This is a computational exercise in antibody design, and the question running through it is simple: which side chains does this patch of protein want to meet? The target is a CHAP domain-containing protein from Clostridium botulinum, or possibly one domain of it. The binder is an antibody Fv, a heavy-chain variable domain paired with a light-chain one. Everything said here about structure, and about which variant ranks above which, is computed rather than measured, so whether any of these designs really binds is unknown.

Target: MNKRRGLIQYRNGENEKPKVDDLLVFTDTEFGHVVIVTEVGDDYIEVIQQNMGSSSRDKFTLKYKNKKYFIGGKRSPAGWLRKANYN
Starting design: VH: EVQLVESGGVLVKPGGSLKLSCAASGFSIITFPMSWVRQTPEKRLEWVATIRPFDDKSYYTDDVKGRFTVSRDNARNNLFLQMSHLRSEDTGIYYCSRGEIKGIFRFWGRGTTLTVSS VL: DIQMTQSPTSLSVSVGETVTITCRISENIYNNLAWYQQKEGKSPQLLVYAASNLADGVPSRFSGSGSGTQYSLKINSLQSEDFGNYYCQHYKSSPLTFGGGTKVEIK

The predicted pose of the binder on its target:
């Protein structure tokens, strides 16, 4: 059986730093919204989202305190999803 | 390429139970809102249920609350609709759909037909 | 629930005619409106979202308009491949609801 693990969930405000290619997930809306991390800076995250065949970029704050990482700004994600290491 | 393939639709007697499946490919189903939409024999379209990404919170049209459950198997990339206490009004074609913005149904499967009849 | 009243229920038209389908809604949905086309024997396909944005691959003879509680889909110079059923749908909040449909058929 070819085992392809799904995505590992990390909550916003925990000790795992977001990485490029992580999927930020927003649950502040009823059906949710997902964007792709394209850049991780010292105090910011850039993302790209693709809606209805078009792309747009956005930027969020990244804070590190008490050994925890917080993405915020105009919206706060619930967390992010990362492709699991497999094999 | 996004593909959605529904299965499991059959003839069922009123009061019966049935589980529909939707095999998704070209994307991971945990990353998008996934929905079931049905079409009655009269050609009306009715939203049935949606499961959202990440926390799996689910939402249902009032007619099916307490009877239907949407779920997914992320490892196999399958969406499910577990149905119980089926009524003749549940008869129709059941489509699996991947949402985009909010509740827009951009990608649709080919549908699977459920008939609830004596 | 947000009620959606779609009119007309059916249209009998010729190729080349202009068609307008109207969707009236029981409350302001703030342009959270989509239009779908369903050809005979096929699944629905998205035509318009956000009241006026054409989905990818949709011909420019289709247009959406409106605001508030009333929205319209217009087909300029209808083509033979445009016959079928058309549905409006709101996505302001759950429950998501569709209009009753408009059958566009050849005269």
């Amino acid at each position: 059986m070819n085992k392809r693990r799904g995505l590992i969930q990390y909550r916003n405000g925990e000790n795992e730093k977001p990485k490029v290619d992580d999927l930020l997930v927003f649950t502040d809306t009823e059906f949710g919204h997902v964007v792709i991390v394209t850049e991780v800076g010292d105090d910011y995250i850039e993302v790209i989202q693709q809606n209805m065949g078009s792309s747009s970029r956005d930027k969020f704050t990244l804070k590190y305190k008490n050994k925890k990482y917080f993405i915020g700004g105009k919206r706060s994600p619930a967390g992010w999803l990362r492709k699991a290491n497999y094999n | 390429e996004v593909q959605l393939v529904e299965s499991g639709g059959v003839l069922v007697k009123p009061g019966g139970s049935l589980k529909l499946s939707c095999a998704a490919s070209g994307f991971s189903i945990i990353t998008f809102p996934m929905s079931w939409v049905r079409q009655t024999p009269e050609k009306r379209l009715e939203w049935v249920a949606t499961i959202r990404p990440f926390d799996d919170k689910s939402y249902y049209t009032d007619d099916v609350k307490g009877r239907f459950t949407v779920s997914r198997d992320n490892a196999r990339n399958n969406l499910f609709l577990q149905m119980s206490h089926l009524r003749s009004e549940d008869t129709g074609i059941y489509y699996c759909s991947r949402g985009e913005i909010k509740g827009i149904f951009r990608f649709w499967g080919r549908g699977t037909t459920l008939t609830v009849s004596s | 629930d947000i009620q959606m009243t779609q009119s007309p229920t059916s249209l009998s038209v010729s190729v080349g005619e202009t068609v307008t389908i109207t969707c009236r809604i029981s409350e302001n949905i703030y342009n959270n409106l989509a239009w779908y086309q369903q050809k005979e024997g096929k699944s629905p396909q998205l035509l318009v979202y956000a009241a006026s944005n054409l989905a990818d691959g949709v011909p420019s003879r289709f247009s959406g308009s409106g605001s508030g509680t009333q929205y319209s889909l217009k087909i300029n110079s209808l083509q033979s491949e445009d016959f079928g059923n058309y549905y409006c749908q709101h996505y302001k909040s759950s429950p998501l609801t569709f209009g009753g449909g408009t059958k566009v058929e050849i005269k």

Residues are numbered sequentially along each chain shown.

In the predicted complex, the heavy chain does most of the work. Its first loop places Ile30 against target Leu7 and Leu81, and Thr31 against target Leu23. Its second loop reaches across the middle: Pro53 touches target Val25 and Val34, while Phe54 covers a greasy patch that includes Val25 and Leu81 and makes a backbone hydrogen bond to target Gln9. Nearby, heavy-chain Thr50, Arg52 and Tyr59 gather around the target loop holding Glu30 and Phe31. The third heavy-chain loop sits over target Asn51 and Met52. The light chain adds Ser94, hydrogen-bonded to target Glu30, Leu96 against target Phe31, and Tyr49 against target Met52.

The first variant combines three heavy-chain mutations, T31V, P53V and F54G. It ranks level with the starting design, which stays as the working design. Val31 keeps its contact with target Leu23 and adds Val34. Val53 gives up Val25 and Val34 but forms a backbone-to-backbone hydrogen bond with target Phe31. Gly54 loses the whole greasy contact made by Phe54, keeping only a backbone hydrogen bond, now to target Arg4. Gains and losses may simply offset each other, since glycine has no side chain to fill the space phenylalanine leaves.

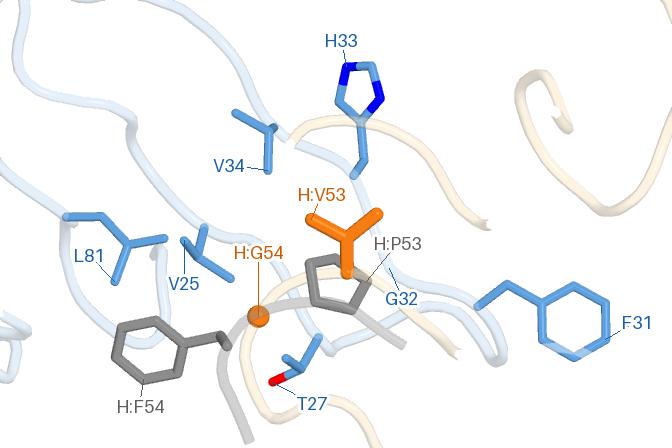
Heavy-chain P53V and F54G, with old side chains in gray and new ones in orange, beside target Val25, Phe31, Val34 and Leu81 in blue. The close-ups each come from a single predicted structure, whose polar contacts are dashed; a bond that most other predictions lack is treated as absent in the text.

Next come heavy-chain I30L and P53V together with light-chain S93G. This variant ranks higher than the starting design and becomes the working design. Leu30 still touches target Leu81 but lets go of Leu7. Val53 again forms the backbone hydrogen bond with target Phe31, and its side chain lies against Gly32 and His33. Light-chain residue 93, in the third loop, only grazes target Glu30 before and after. A plausible reason for the gain is that valine lacks the ring that restricts proline's backbone hydrogen bonding, though the three mutations arrive together and none can claim the credit alone.

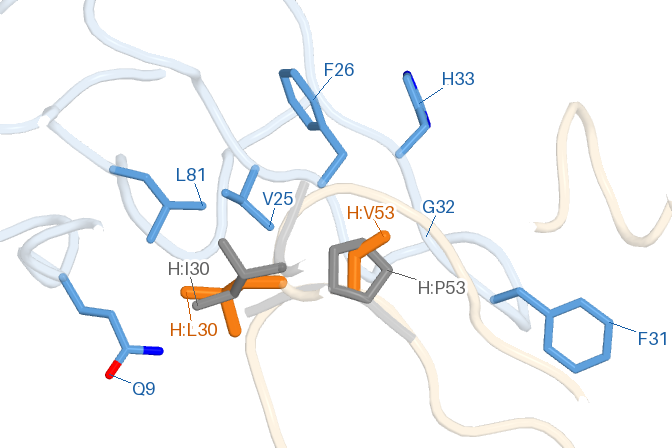
Heavy-chain I30L and P53V near target Phe31, Gly32, His33 and Leu81.

The third heavy-chain loop is the site of the next variant, a single mutation, I101K. It ranks level with the working design, which is unchanged. Ile101 rests on target Asn51; Lys101 leaves it and lies along target His33 instead. Swapping a greasy side chain for a long, charged one makes little difference here, which suggests that the position does not depend on burying a hydrophobic group.

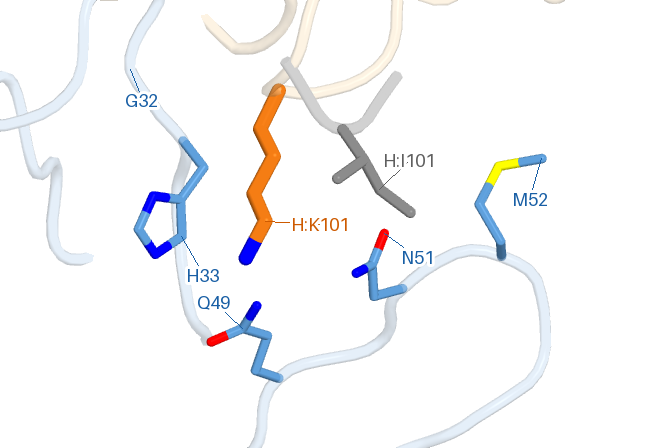
Heavy-chain I101K near target His33, Asn51 and Met52.

Heavy-chain S28N, in the first loop, is also tested alone. It ranks level, and the working design stays as it is. Serine touches target Leu7 and so does asparagine. One small polar side chain replaces another and the contact survives, so a flat result is unsurprising.

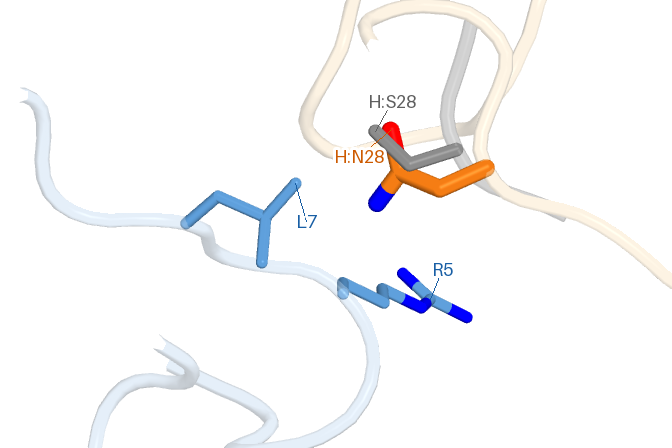
Heavy-chain S28N beside target Arg5 and Leu7.

Three heavy-chain mutations follow in one variant: S28H, T31I and V53P. It ranks lower than the working design and is not carried forward. His28 loses target Leu7 and makes only a glancing approach to Arg5. Ile31 keeps Leu23 but not Val34. Pro53 regains Val34 but gives up the backbone hydrogen bond with target Phe31, along with the contacts to Gly32 and His33. Heavy-chain Arg52 picks up hydrogen bonds to the backbone of target Thr29 and Glu30, without rescuing the ranking. The lost backbone bond may contribute, but the trio does not show which mutation costs most.

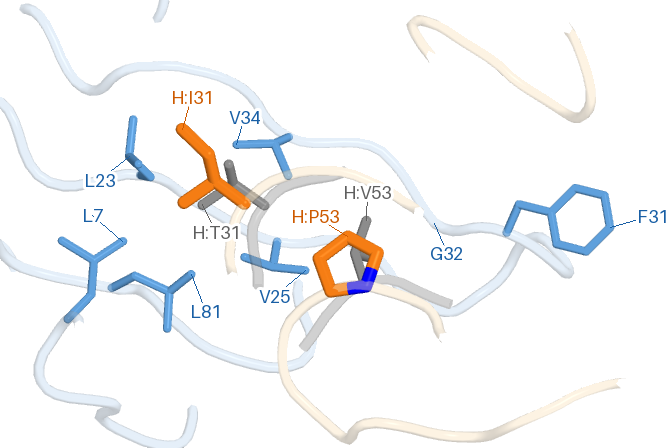
Heavy-chain T31I and V53P near target Leu23, Phe31, Gly32 and Val34.

Attention moves to the light chain with S94I, a single mutation in the third loop. It ranks lower, and Ser94 stays in the working design. Ser94 hydrogen-bonds to target Glu30 through both its backbone and its side chain. Ile94 has neither bond and instead lies against Glu30 and Phe31. The likely reason is polarity: a hydrocarbon side chain cannot hydrogen-bond to an acidic one.

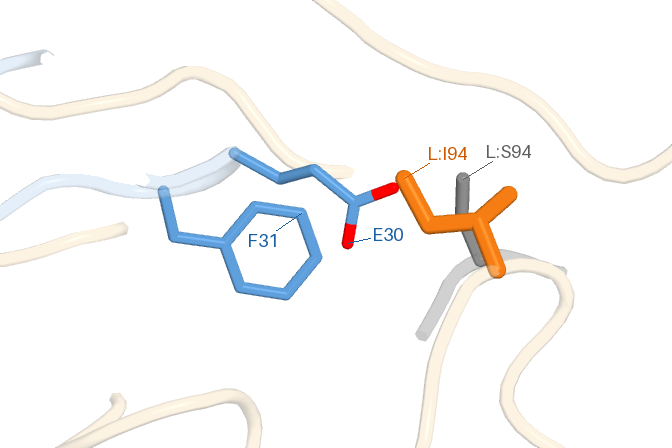
Light-chain S94I beside target Glu30 and Phe31.

In the second heavy-chain loop, T50D is tried by itself. It ranks far lower, so Thr50 is kept. Both side chains touch target Phe31, but Asp50 also brings a negative charge close to target Glu30. Tyr59 loses its hydrogen bond to the backbone of Glu30, while Arg52 shifts to make new contacts with Thr29, Glu30 and Gly32. Repulsion between two like charges is the probable cause.

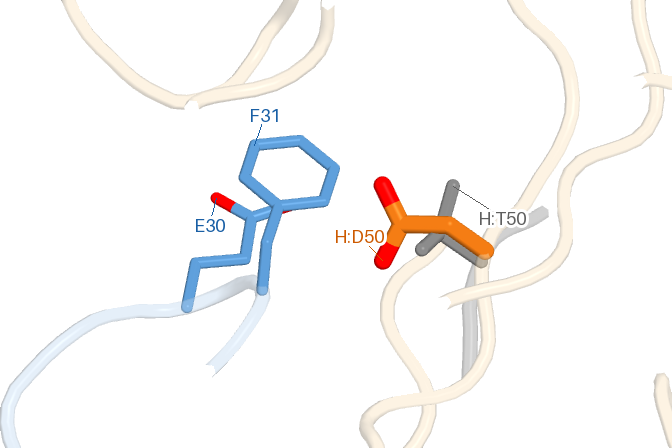
Heavy-chain T50D close to target Glu30 and Phe31.

Heavy-chain T31F is another single mutation, this time back in the first loop. It ranks far lower, and the working design keeps its threonine. Phe31 still touches target Leu23 but not Val34. Its neighbors suffer too: Leu30 comes away from target Leu81, and Phe54 loses its backbone hydrogen bond to Gln9. The space around threonine is probably too tight for a bulky aromatic ring.

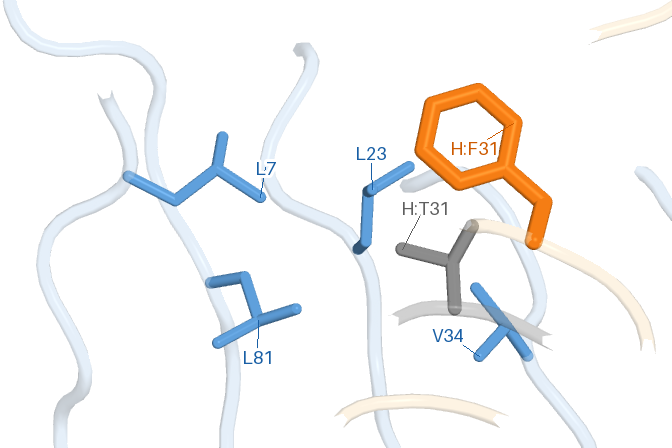
Heavy-chain T31F near target Leu7, Leu23, Val34 and Leu81.

The next variant pairs heavy-chain S28H and I101T with light-chain S94T. It ranks level with the working design and is left behind. This time His28 holds on to target Leu7. Thr101 moves from Asn51 to His33, much as lysine does. Light-chain Thr94 keeps both hydrogen bonds to Glu30 and adds contact with Phe31, consistent with threonine carrying the same kind of hydroxyl group as serine. Any individual effects are hidden in the combination.

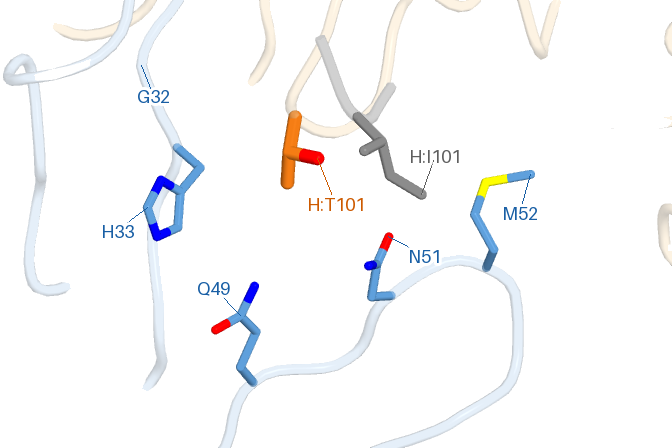
Heavy-chain I101T near target His33, Asn51 and Met52.

Heavy-chain Y59S trims a large aromatic residue at the edge of the second loop. It ranks level, and Tyr59 remains. Tyr59 hydrogen-bonds to the backbone of target Glu30 and lies against both Glu30 and Phe31; Ser59 keeps only a hydrogen bond to Glu30. Meanwhile Arg52 gains a hydrogen bond to the backbone of Thr29 and contacts with Glu30 and Gly32. Those gains may make up for the smaller side chain.

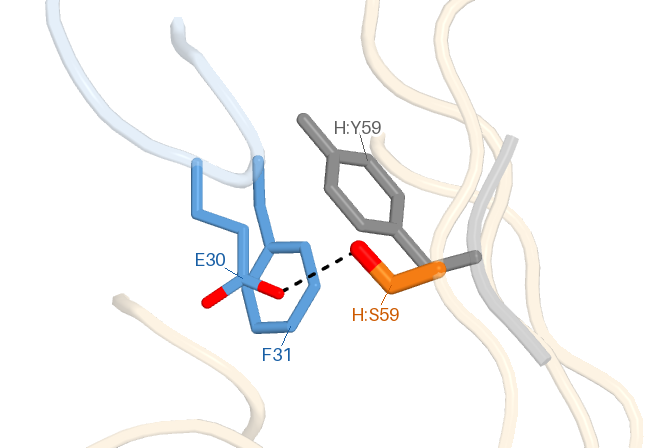
Heavy-chain Y59S beside target Glu30 and Phe31.

Three mutations arrive together next: heavy-chain R52M and Y59H, and light-chain Y49P. The variant ranks lower, and none of them is kept. Met52 still touches target Thr27 and Phe31 but loses arginine's hydrogen bond to the backbone of Thr27. His59 preserves the contacts of Tyr59. Light-chain Pro49 has no steady contact with the target, where Tyr49 rests on Met52, and heavy-chain Arg106 comes away from Met52 as well. A new salt bridge between heavy-chain Asp55 and target Arg11 does not compensate. Methionine cannot replace arginine's charge and hydrogen bonding, which may explain part of the drop, but the share of each mutation stays unknown.

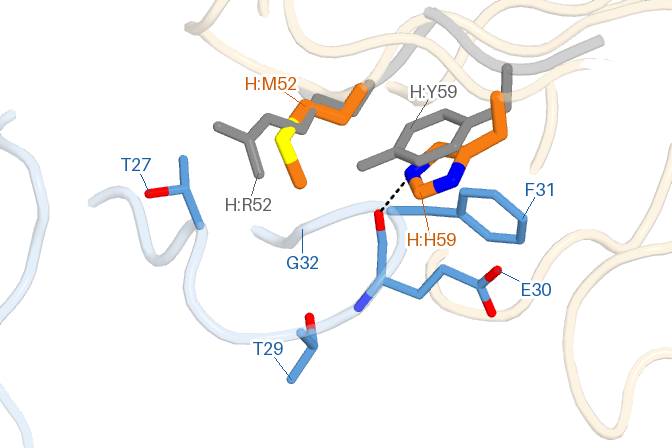
Heavy-chain R52M and Y59H around target Thr27, Glu30 and Phe31.

Heavy-chain S28H now appears on its own. It ranks higher, and His28 joins the working design. Yet the listed contact is the same before and after: residue 28 touches target Leu7 in both cases. The contacts therefore do not explain the improvement.

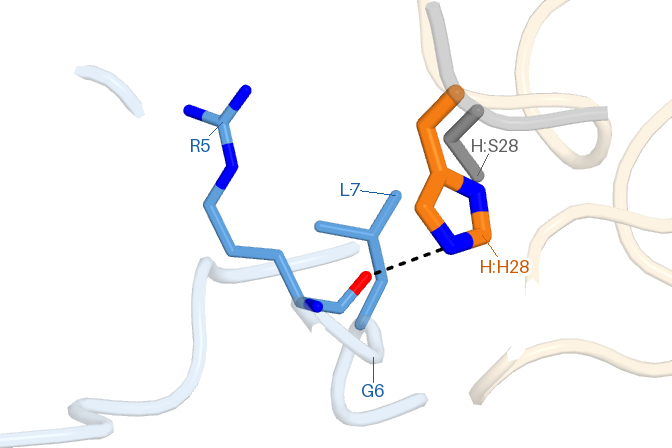
Heavy-chain S28H near target Arg5, Gly6 and Leu7.

The following variant carries heavy-chain P33V, F54N and Y59E. It ranks far lower, and the working design does not change. The prediction settles on no reliable placement for this variant, so there are no new contacts to interpret. What is at stake is clear enough: Pro33 touches target Phe31, Phe54 covers Gln9 and its greasy neighbors, and Tyr59 holds the backbone of Glu30. An acidic residue at position 59 could be repelled by Glu30, but this trio cannot isolate that effect.

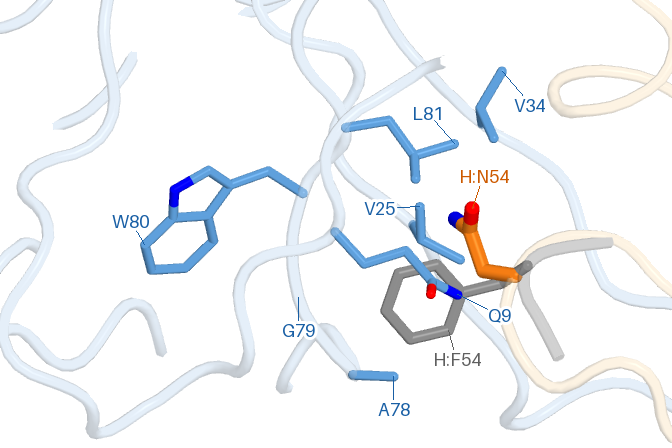
Heavy-chain F54N, laid onto the earlier design's pose, near target Gln9, Val25 and Leu81.

Heavy-chain T31I and V53P return, now with light-chain S94T. The variant ranks lower and is set aside. Ile31 touches target Leu23 and Val34, and Pro53 reaches Val25, Gly32 and Val34, but the backbone hydrogen bond with Phe31 is gone again. Thr94 keeps its bonds to Glu30. Tyr59, however, loses both its hydrogen bond to the Glu30 backbone and its contact with Phe31. Added greasy contact evidently does not make up for these losses, although the mutations cannot be judged separately.

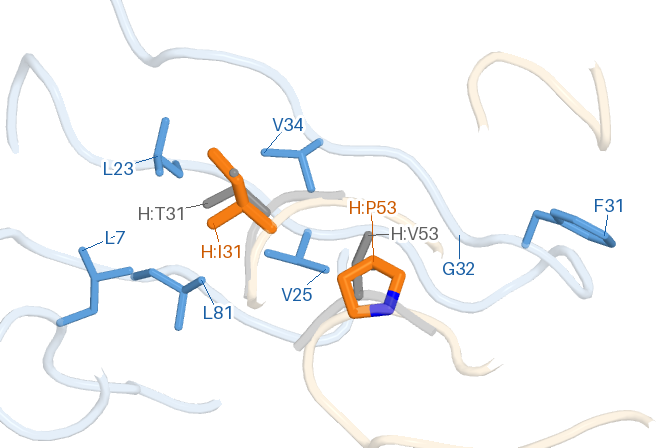
Heavy-chain T31I and V53P near target Leu23, Val25, Phe31 and Val34.

Heavy-chain F54N is then tested without companions. It ranks higher and enters the working design. Asn54 gives up much of phenylalanine's greasy contact, keeping Val25 but leaving Leu81 and Ala78. In exchange, it holds target Gln9 with its side chain as well as its backbone, and Leu30 now touches Gln9 too. The inference is that a polar amide suits polar Gln9 better than an aromatic ring does.

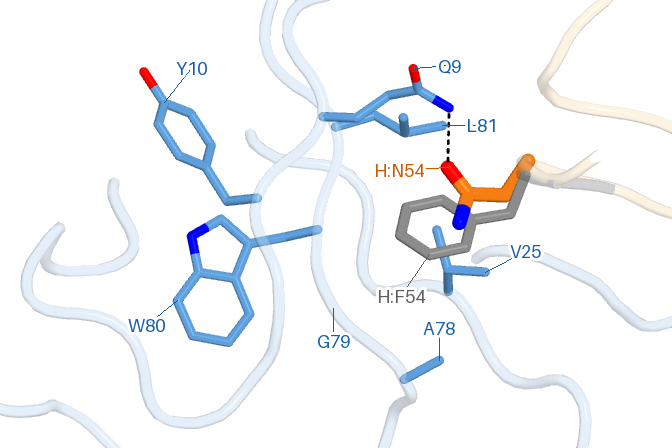
Heavy-chain F54N beside target Gln9, Val25 and Leu81.

The last variant joins heavy-chain T50Y and R52S to light-chain L96I. It ranks far lower, leaving the working design intact. Again there is no dependable predicted placement, so the new contacts cannot be read. All three original residues touch target Phe31, and Arg52 also touches Thr27. Tyrosine's bulk at position 50 may be a problem, but the combination leaves that open.

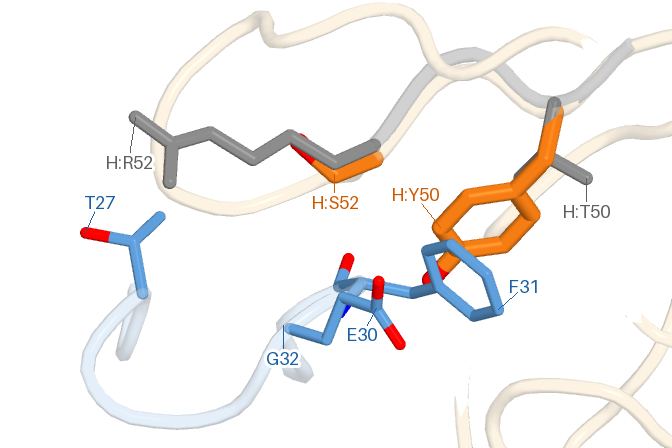
Heavy-chain T50Y and R52S, laid onto the earlier design's pose, near target Thr27, Glu30 and Phe31.

The overall best is therefore the working design after F54N. It carries heavy-chain S28H, I30L, P53V and F54N plus light-chain S93G, and it ranks far higher than the starting design, with a confidently predicted interface.

Final design: VH: EVQLVESGGVLVKPGGSLKLSCAASGFHILTFPMSWVRQTPEKRLEWVATIRVNDDKSYYTDDVKGRFTVSRDNARNNLFLQMSHLRSEDTGIYYCSRGEIKGIFRFWGRGTTLTVSS VL: DIQMTQSPTSLSVSVGETVTITCRISENIYNNLAWYQQKEGKSPQLLVYAASNLADGVPSRFSGSGSGTQYSLKINSLQSEDFGNYYCQHYKGSPLTFGGGTKVEIK

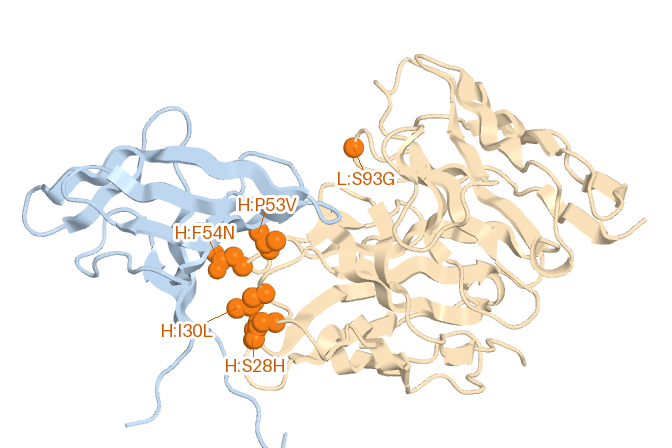
The whole final complex, with the target in pale blue, the binder in pale orange and the side chains that differ from the start as orange spheres.

What does this target want from a binder? The predictions favor a heavy chain that matches each part of the surface in kind. Beside target Gln9, position 54 does best with a polar side chain that can hydrogen-bond, and asparagine outranks phenylalanine when tested alone. At position 53, valine accompanies the backbone bond to Phe31, while each return to proline loses it and ranks lower, always alongside T31I. Position 31 favors compact threonine; phenylalanine is clearly disfavored. Leucine at position 30 suits the greasy patch around Leu7 and Leu81, though it is never tested alone. Histidine at position 28 is favored for reasons the contacts do not reveal.

Around target Glu30, the advice is to avoid negative charge and keep hydrogen-bonding groups. Heavy-chain Thr50 should stay small and neutral, since aspartate there ranks far lower. Light-chain position 94 needs a hydroxyl: serine serves well, threonine keeps the same bonds, and isoleucine loses them. Heavy-chain position 59 is more forgiving, as serine ranks level with tyrosine, but glutamate appears only in a variant that ranks far lower. Position 101 is tolerant too, accepting lysine without a change in rank. Heavy-chain Arg52 and light-chain Tyr49 and Leu96 are best left alone: replacements appear only in lower-ranking combinations, so their individual importance is likely but unproven.